The target, a HIT domain-containing protein from Chloroflexota, poses a problem of mixed chemistry. Its site spreads across helices, strands and loops, with leucines and valines lying among histidines and arginines. A binder has to cover the nonpolar patches while accommodating their polar neighbours. All structures and effects on binding described here are computed predictions, not measurements.

Target sequence: MGRLGLRLARSRGGRFFMATAVRHLHRLLPVQRLYESDHVLAFAHPQPSYPIHILLVPKQAYASLLDIPPTAAFWPDLLHASQQLVAQLQLGAGYRLIVNGGRFQDVPVVHFHLVGEPEP

Starting binder, 64 residues: MAKKPTPEEKAEFKKQRIALAPLIKFLKDILKKNPDDMSEEEKQEFRSLIGIAMLIKSPLKNPF

Structure prediction before any mutation:
């Protein structure tokens, strides 16, 4: 009785809630979105270490750089986002795109840092 | 015009980070308790959302 009732409740309310939550929660995250495409989300780092500090993350979850297939659609999206942000934020005189791996990765979700200082 | 946060912006960021902790826990619990009820695509979207929320919540170190 309890397990059947719990499963039925999870099957109806849980699936509806999960589908609704997943589709809407990406948009409700408290981040300043700077670029978004089918495979990449770029947003301002909430605690920047540089005058311009952007995080670029795949929309598909990968734990590290080594887990992203060479053929992933994320790669052209990452490149395009980086080029657009460098142009839009006037970082052409100096920028870095950084990905940390292994012991240098501090969160177990792959993320890229685009950092720089806009030209005067 | 470096993007240094004002005291007000720092306070608002802190509120947002605190609110993310229960969200992350909630999403992790759903993923852990209901793996057979979710498609692989749904699981990946949950993992993506959890990952982004963890990035926002975490005091990330200097990337260099």
């Amino acid at each position: 009785m309890g397990r059947l009732g719990l499963r039925l409740a999870r099957s109806r309310g849980g699936r509806f809630f999960m589908a609704t939550a997943v589709r809407h929660l990406h948009r409700l995250l408290p981040v300043q979105r700077l670029y978004e495409s089918d495979h990449v989300l770029a947003f301002a780092h909430p605690q920047p270490s540089y005058p311009i500090h952007i995080l670029l993350v795949p929309k598909q979850a990968y734990a590290s750089l080594l887990d992203i297939p060479p053929t992933a659609a994320f790669w052209p999206d990452l490149l395009h986002a980086s080029q657009q942000l460098v142009a839009q934020l006037q970082l052409g005189a100096g920028y870095r795109l950084i990905v940390n791996g292994g012991r240098f990765q501090d969160v177990p979700v792959v993320h890229f840092h685009l950092v720089g200082e806009p030209e005067p | 015009m470096a993007k240094k946060p004002t005291p007000e912006e720092k306070a608002e960021f802190k509120k947002q980070r605190i609110a993310l902790a229960p969200l992350i826990k909630f999403l992790k619990d759903i993923l852990k308790k209901n793996p057979d009820d979710m498609s692989e695509e749904e699981k990946q979207e949950f993992r993506s959302l959890i990952g982004i929320a963890m990035l926002i919540k975490s005091p990330l170190k200097n990337p260099f």

The binder has two helices and makes most of its contacts through the second. Each step is compared with the baseline, the best design so far. Target residues are labelled as such, and all others belong to the binder.

## Step 1: K61 and P63

With K61->D and P63->V, the binder is predicted to bind about as strongly. At the end of helix 2, D61 gains a hydrogen bond to target H111 but approaches the like charge of target D106, effects that may cancel. In the tail, V63 keeps proline's packing against target Y50, I98 and H113. Neither replacement is kept.

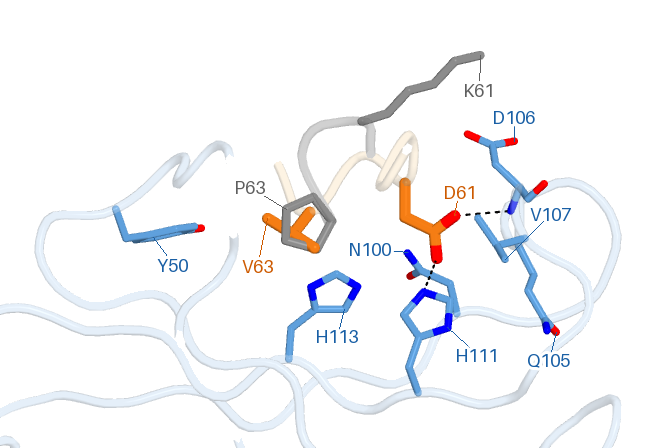
K61->D and P63->V near target Y50, D106, H111 and H113, with old side chains gray, new ones orange and target residues blue. Here and below, any dashes link polar atoms that lie close in one sampled model; the description keeps to bonds found in a majority of the models.

## Step 2: L49 and L55

The L49->Y, L55->M variant is expected to bind worse. Both leucines lie in helix 2, L49 against target L25, H26 and L29, and L55 against target V107 and H111. Bulkier tyrosine or flexible methionine may fit poorly, but the variant has no reliable pose to examine. The leucines stay.

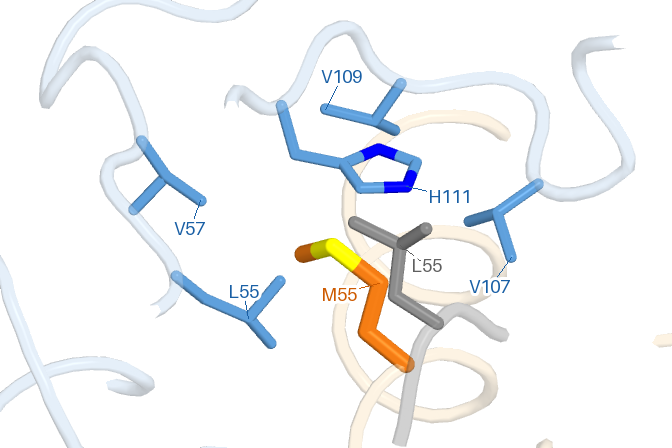
L55->M among target L55, V57, V107, V109 and H111.

## Step 3: K3 and E45

Together, K3->Q and E45->L lower predicted affinity. K3, near the N-terminus, only grazes target P48, as E45 in helix 2 does target V22. These marginal contacts do not explain the loss, and the variant's placement is uncertain. Both replacements are dropped.

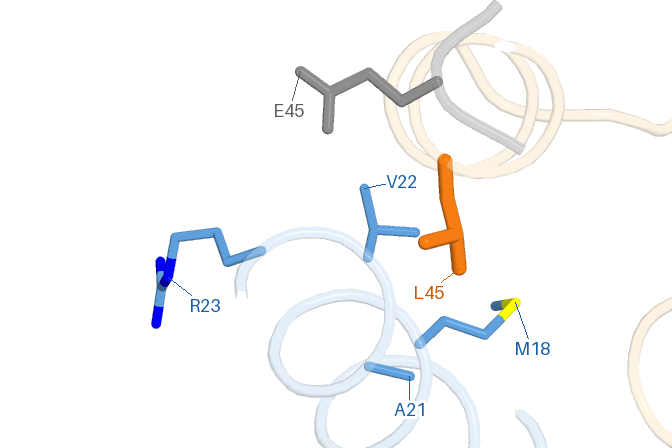
E45->L near target M18, V22 and R23, with the variant laid onto the earlier pose.

## Step 4: P59

The P59->Y variant's computed affinity is higher than the baseline's. Proline, late in helix 2, hardly reaches target Q47. Tyrosine packs against target H45, P46, L55 and H111, displacing the binder's L60 from target H45 and L55. It also hydrogen-bonds to target H111 and, through its backbone, to target Q47. A ring bearing a hydroxyl seems well suited to this partly polar pocket. This variant becomes the baseline.

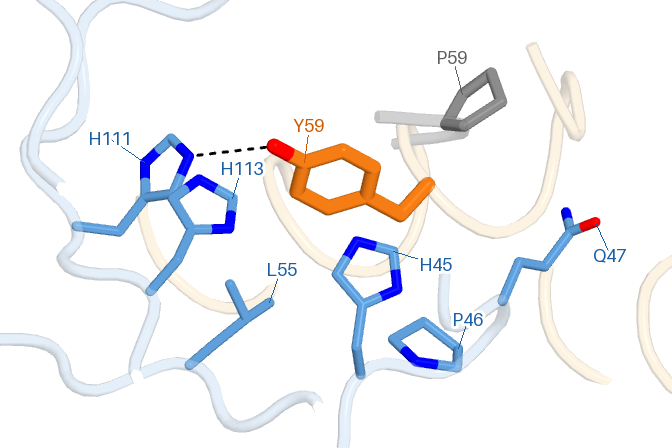
P59->Y with target H45, P46, Q47, L55 and H111.

## Step 5: I56 and S58

In the I56->M, S58->I variant, the modelled hold on the target is essentially unchanged. Within helix 2, M56 keeps target V31 and F43 but trades target L29 and P30 for P46. I58 packs against target V107, which serine only brushes. Nonpolar contact seems merely redistributed, and the baseline stands.

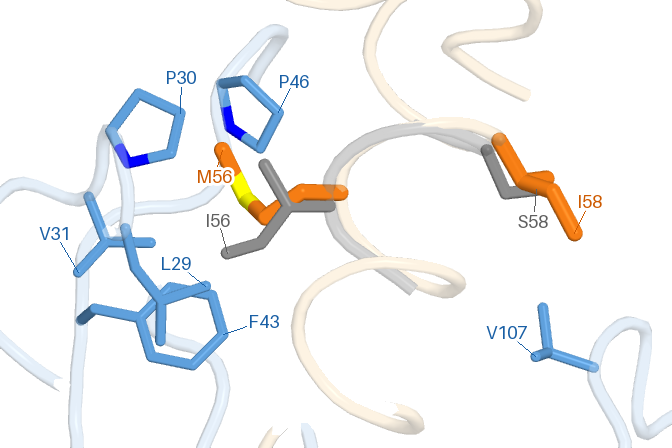
I56->M and S58->I with target L29, P30, V31, F43, P46 and V107.

## Step 6: A53 and L60

Given A53->S and L60->F in helix 2, the binder is predicted to bind less strongly. Position 53 stays at the fringe of target L29. F60 still meets target P46 but lacks leucine's backbone hydrogen bond to target Q47, and I52 loses target F43. The larger ring may unseat the helix, though serine could also contribute. Neither is kept.

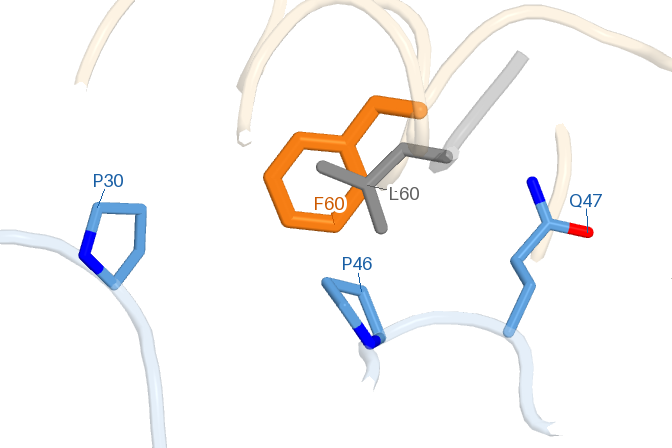
L60->F beside target P30, P46 and Q47.

## Step 7: L23

The L23->Y variant is expected to bind about equally well. In helix 1, leucine rests on target L28, whereas tyrosine covers target L25 and L29 and hydrogen-bonds to the backbone of target L25. The exchange appears even, and leucine stays.

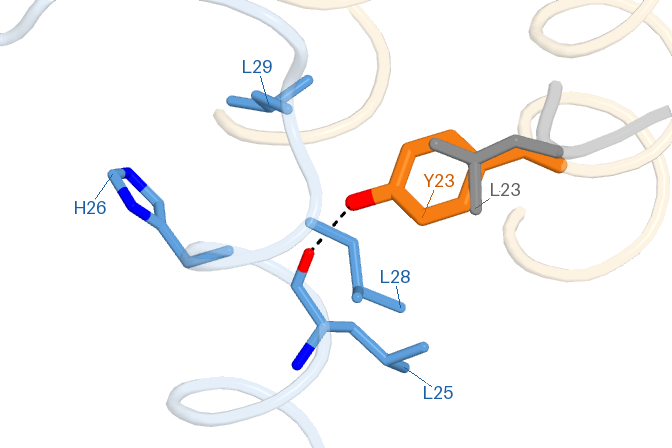
L23->Y near target L25, H26, L28 and L29.

## Step 8: E45

Against the baseline, E45->K sharply lowers predicted affinity, and no dependable pose emerges. Glutamate only skims target V22 and K59, but target R23 is nearby. The acid may complement this basic region, which would repel lysine. That inference also fits the loss in step 3, where leucine removes the charge. E45 stays.

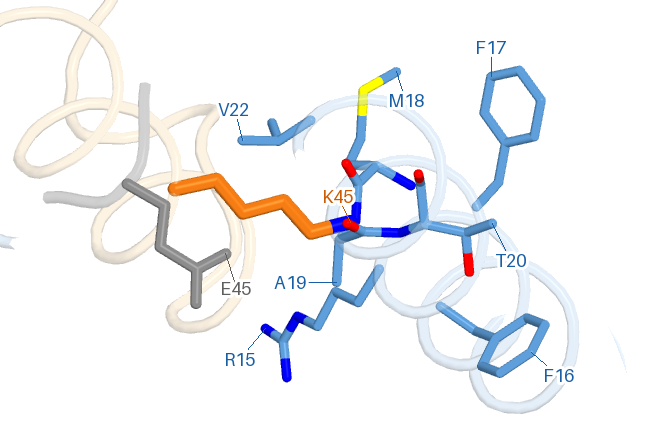
E45->K near target R15, M18, A19 and V22, with the variant laid onto the earlier pose.

## Step 9: A2 and Q44

For A2->E with Q44->H, computed affinity is lower. The N-terminal alanine packs against target S49, while glutamate finds no lasting partner. In helix 2, H44 packs on target Q60 and, like glutamine, hydrogen-bonds to the backbone of target A61, now through its own backbone. Either change could be responsible, and both are discarded.

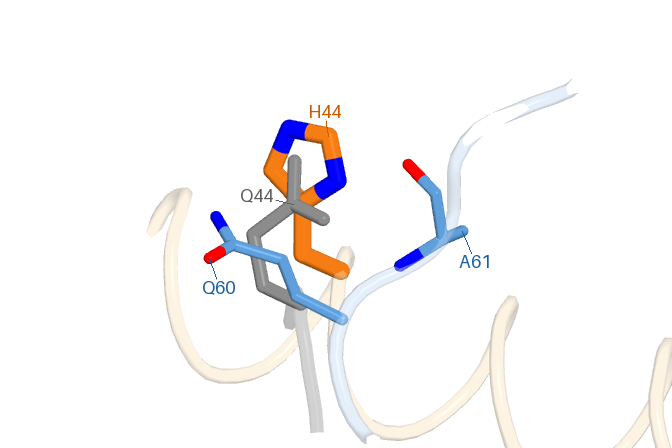
Q44->H beside target Q60 and A61.

## Step 10: P5 and E42

With P5->K and E42->R, the modelled hold is about the same. Near the N-terminus, K5 turns a glancing contact with target Q47 into a hydrogen bond, while L60 loses its own bond to that residue. In helix 2, E42 scarcely meets target R15, whereas R42 packs on target A19 and V22, close to the like charge of target R23. Gains and costs may balance, and the baseline stands.

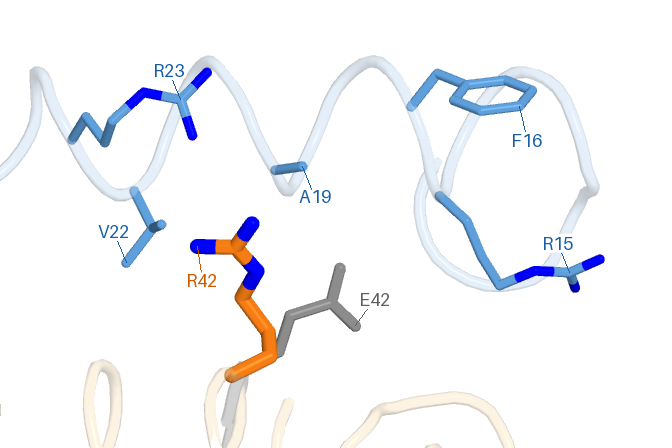
E42->R with target R15, A19, V22 and R23.

## Step 11: D37 and I56

After D37->Q and I56->L, the binder is predicted to bind about as strongly. Position 37, between the helices, stays loosely associated with the region around target R15. L56 shifts from target L29 and P30 toward P46, as methionine does, suggesting that this patch accepts several aliphatic shapes. Neither replacement is kept.

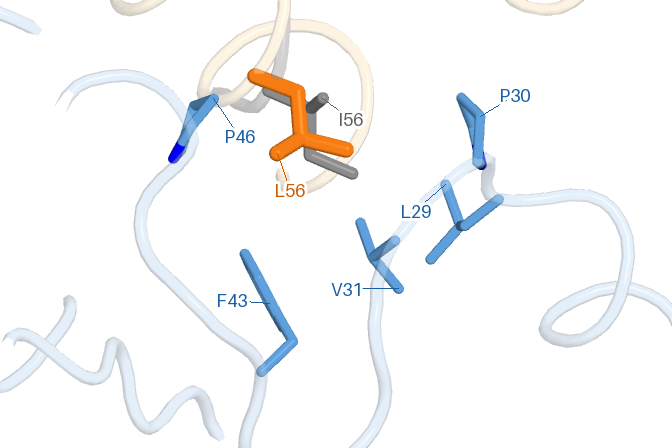
I56->L among target L29, P30, V31, F43 and P46.

## Step 12: R47

The R47->L variant is expected to bind about as well as the baseline. Leucine packs against target A61, which this helix 2 arginine touches only lightly. The positive charge therefore seems dispensable, and the added contact too small to matter. R47 stays.

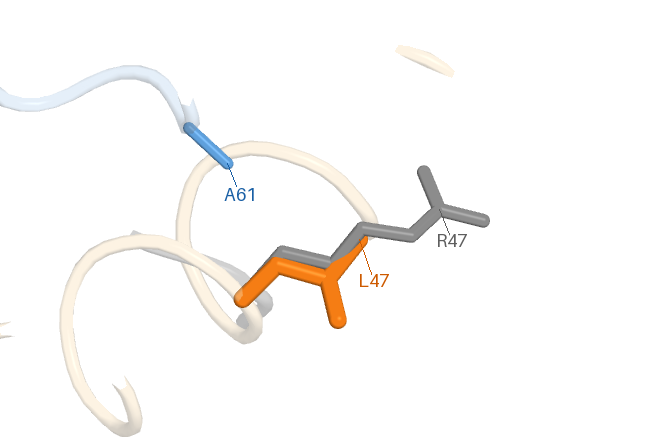
R47->L beside target A61.

## Step 13: F13 and E42

Combining F13->D with E42->S lowers predicted affinity and leaves the pose uncertain. F13 in helix 1 packs against target Q47, a surface that a short, charged aspartate would cover poorly. Since position 42 accepts arginine in step 10, losing the ring is the likelier cause, though it is not tested alone. Both replacements are dropped.

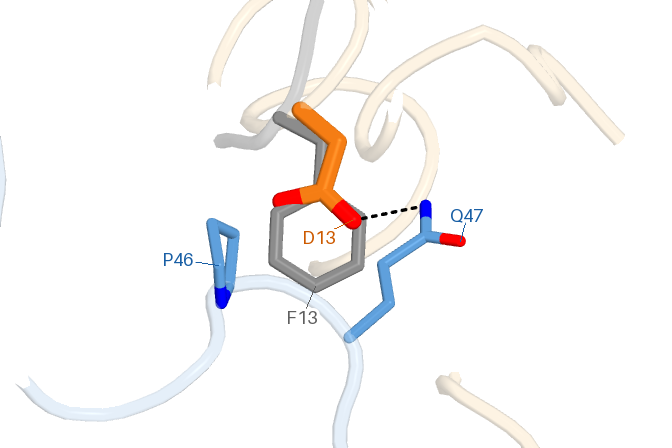
F13->D near target P46 and Q47.

## Step 14: I52 and P63

The I52->V, P63->N variant has lower computed affinity. In helix 2, valine retains isoleucine's contacts with target F43 and V57 and adds target L29. N63, like proline, only grazes target Q47, but L60 loses its backbone bond there. Removing proline may loosen the tail, although the contacts do not settle the cause. The baseline stands.

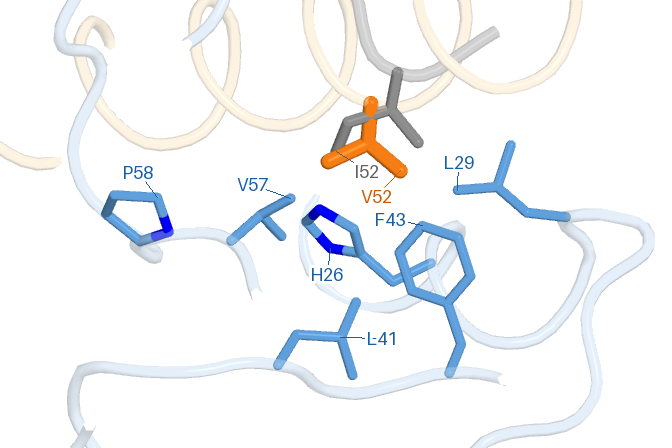
I52->V among target L29, L41, F43 and V57.

## Step 15: F46 and S58

In the F46->A, S58->H variant, the modelled hold is stronger. Alanine gives up phenylalanine's packing on target M18 and V22, while histidine packs against target V107, which serine barely reaches. Less bulk may let helix 2 settle, or the histidine ring may offer something that isoleucine in step 5 does not. The effects cannot be separated, and both replacements enter the baseline.

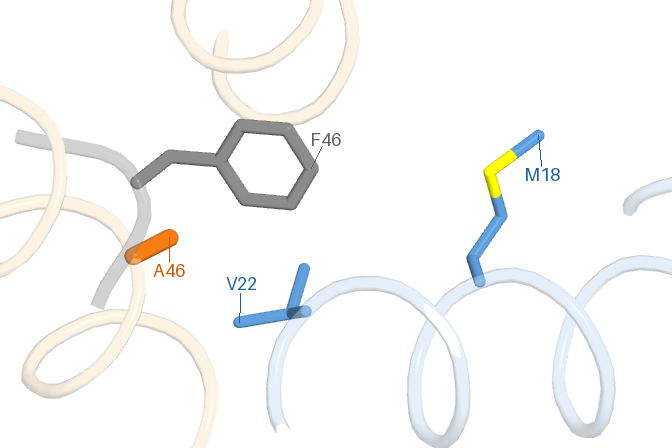
F46->A beside target M18 and V22.

## Step 16: Q16 and P63

With Q16->L and P63->N, the binder is predicted to bind far less strongly. Position 16 in helix 1 still packs on target P30, and N63 adds a hydrogen bond to proline's partner, target Q47. However, L20 and I56 lose target P30, and I52 loses target V57. The recurrence of P63->N in a weaker variant casts suspicion on it without isolating it. Neither replacement is kept.

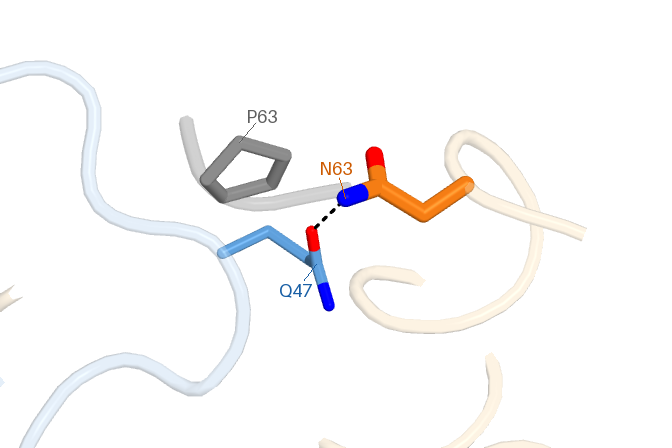
P63->N beside target Q47, with the old binder laid onto the new pose.

## Step 17: I52 and F64

The I52->Q, F64->Q variant is expected to bind better. Q52 keeps target L41 and exchanges target F43 and V57 for L29, while the C-terminal residue remains peripheral, near target S49. Elsewhere, E42, E45 and M54 gain packing on target A19, V22 and P108, respectively. Helix 2 may sit more favorably, but neither glutamine can be credited alone. Both are carried forward.

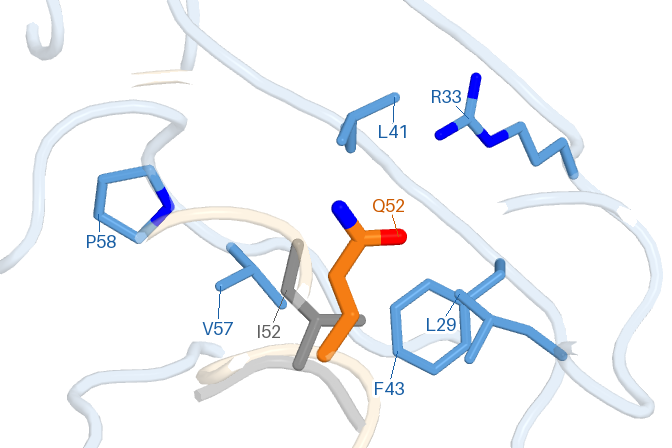
I52->Q among target L29, R33, L41, F43 and V57.

## Step 18: A46 and R47

Together, A46->Y and R47->A lower predicted affinity. Tyrosine restores packing on target V22, while alanine largely gives up target A61. In helix 1, L23, L27 and I30 lose target L28, L25 and M18, respectively. A ring at position 46 may crowd that helix away, consistent with step 15, although R47->A could contribute. Both are discarded.

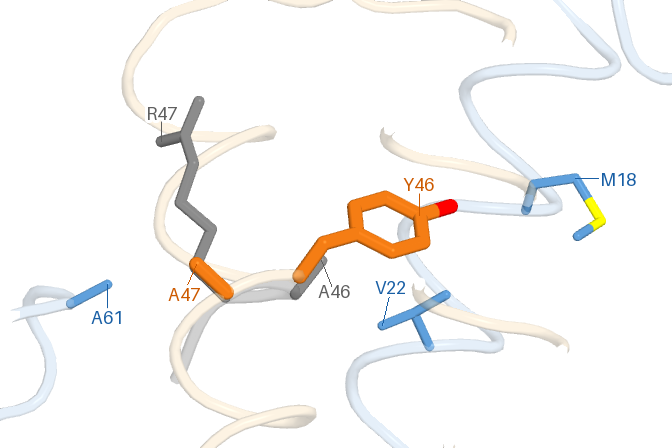
A46->Y and R47->A with target M18, V22 and A61.

## What the target favors

The best design comes from step 17 and carries F46->A, I52->Q, S58->H, P59->Y and F64->Q. It is predicted to bind far better than the starting binder, with a confidently modelled interface.

Final sequence: MAKKPTPEEKAEFKKQRIALAPLIKFLKDILKKNPDDMSEEEKQEARSLIGQAMLIKHYLKNPQ

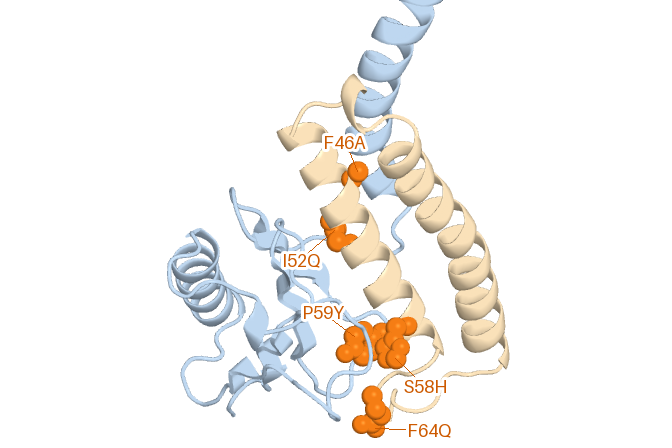
The final complex, with the target pale blue, the binder pale orange and side chains that differ from the start as orange spheres.

The predictions most clearly favor tyrosine at position 59, packing and hydrogen-bonding beside target H45 and H111, and glutamate at 45, near target R23. Around these, aliphatic side chains carry the interface: L49 on target L25, M54 and L55 on target V107 and V109, I56 on target V31 and F43, and L60 on target P46. Helix 1 adds F13 against target Q47 and nonpolar cover for target M18, L25 and L28. A small residue at 46 with histidine at 58, and glutamines at 52 and 64, are favored as pairs.

The predictions argue strongly against lysine at 45. On the weaker evidence of paired replacements, they also discourage aspartate at 13, asparagine at 63, and aromatic rings at 46, 49 and 60.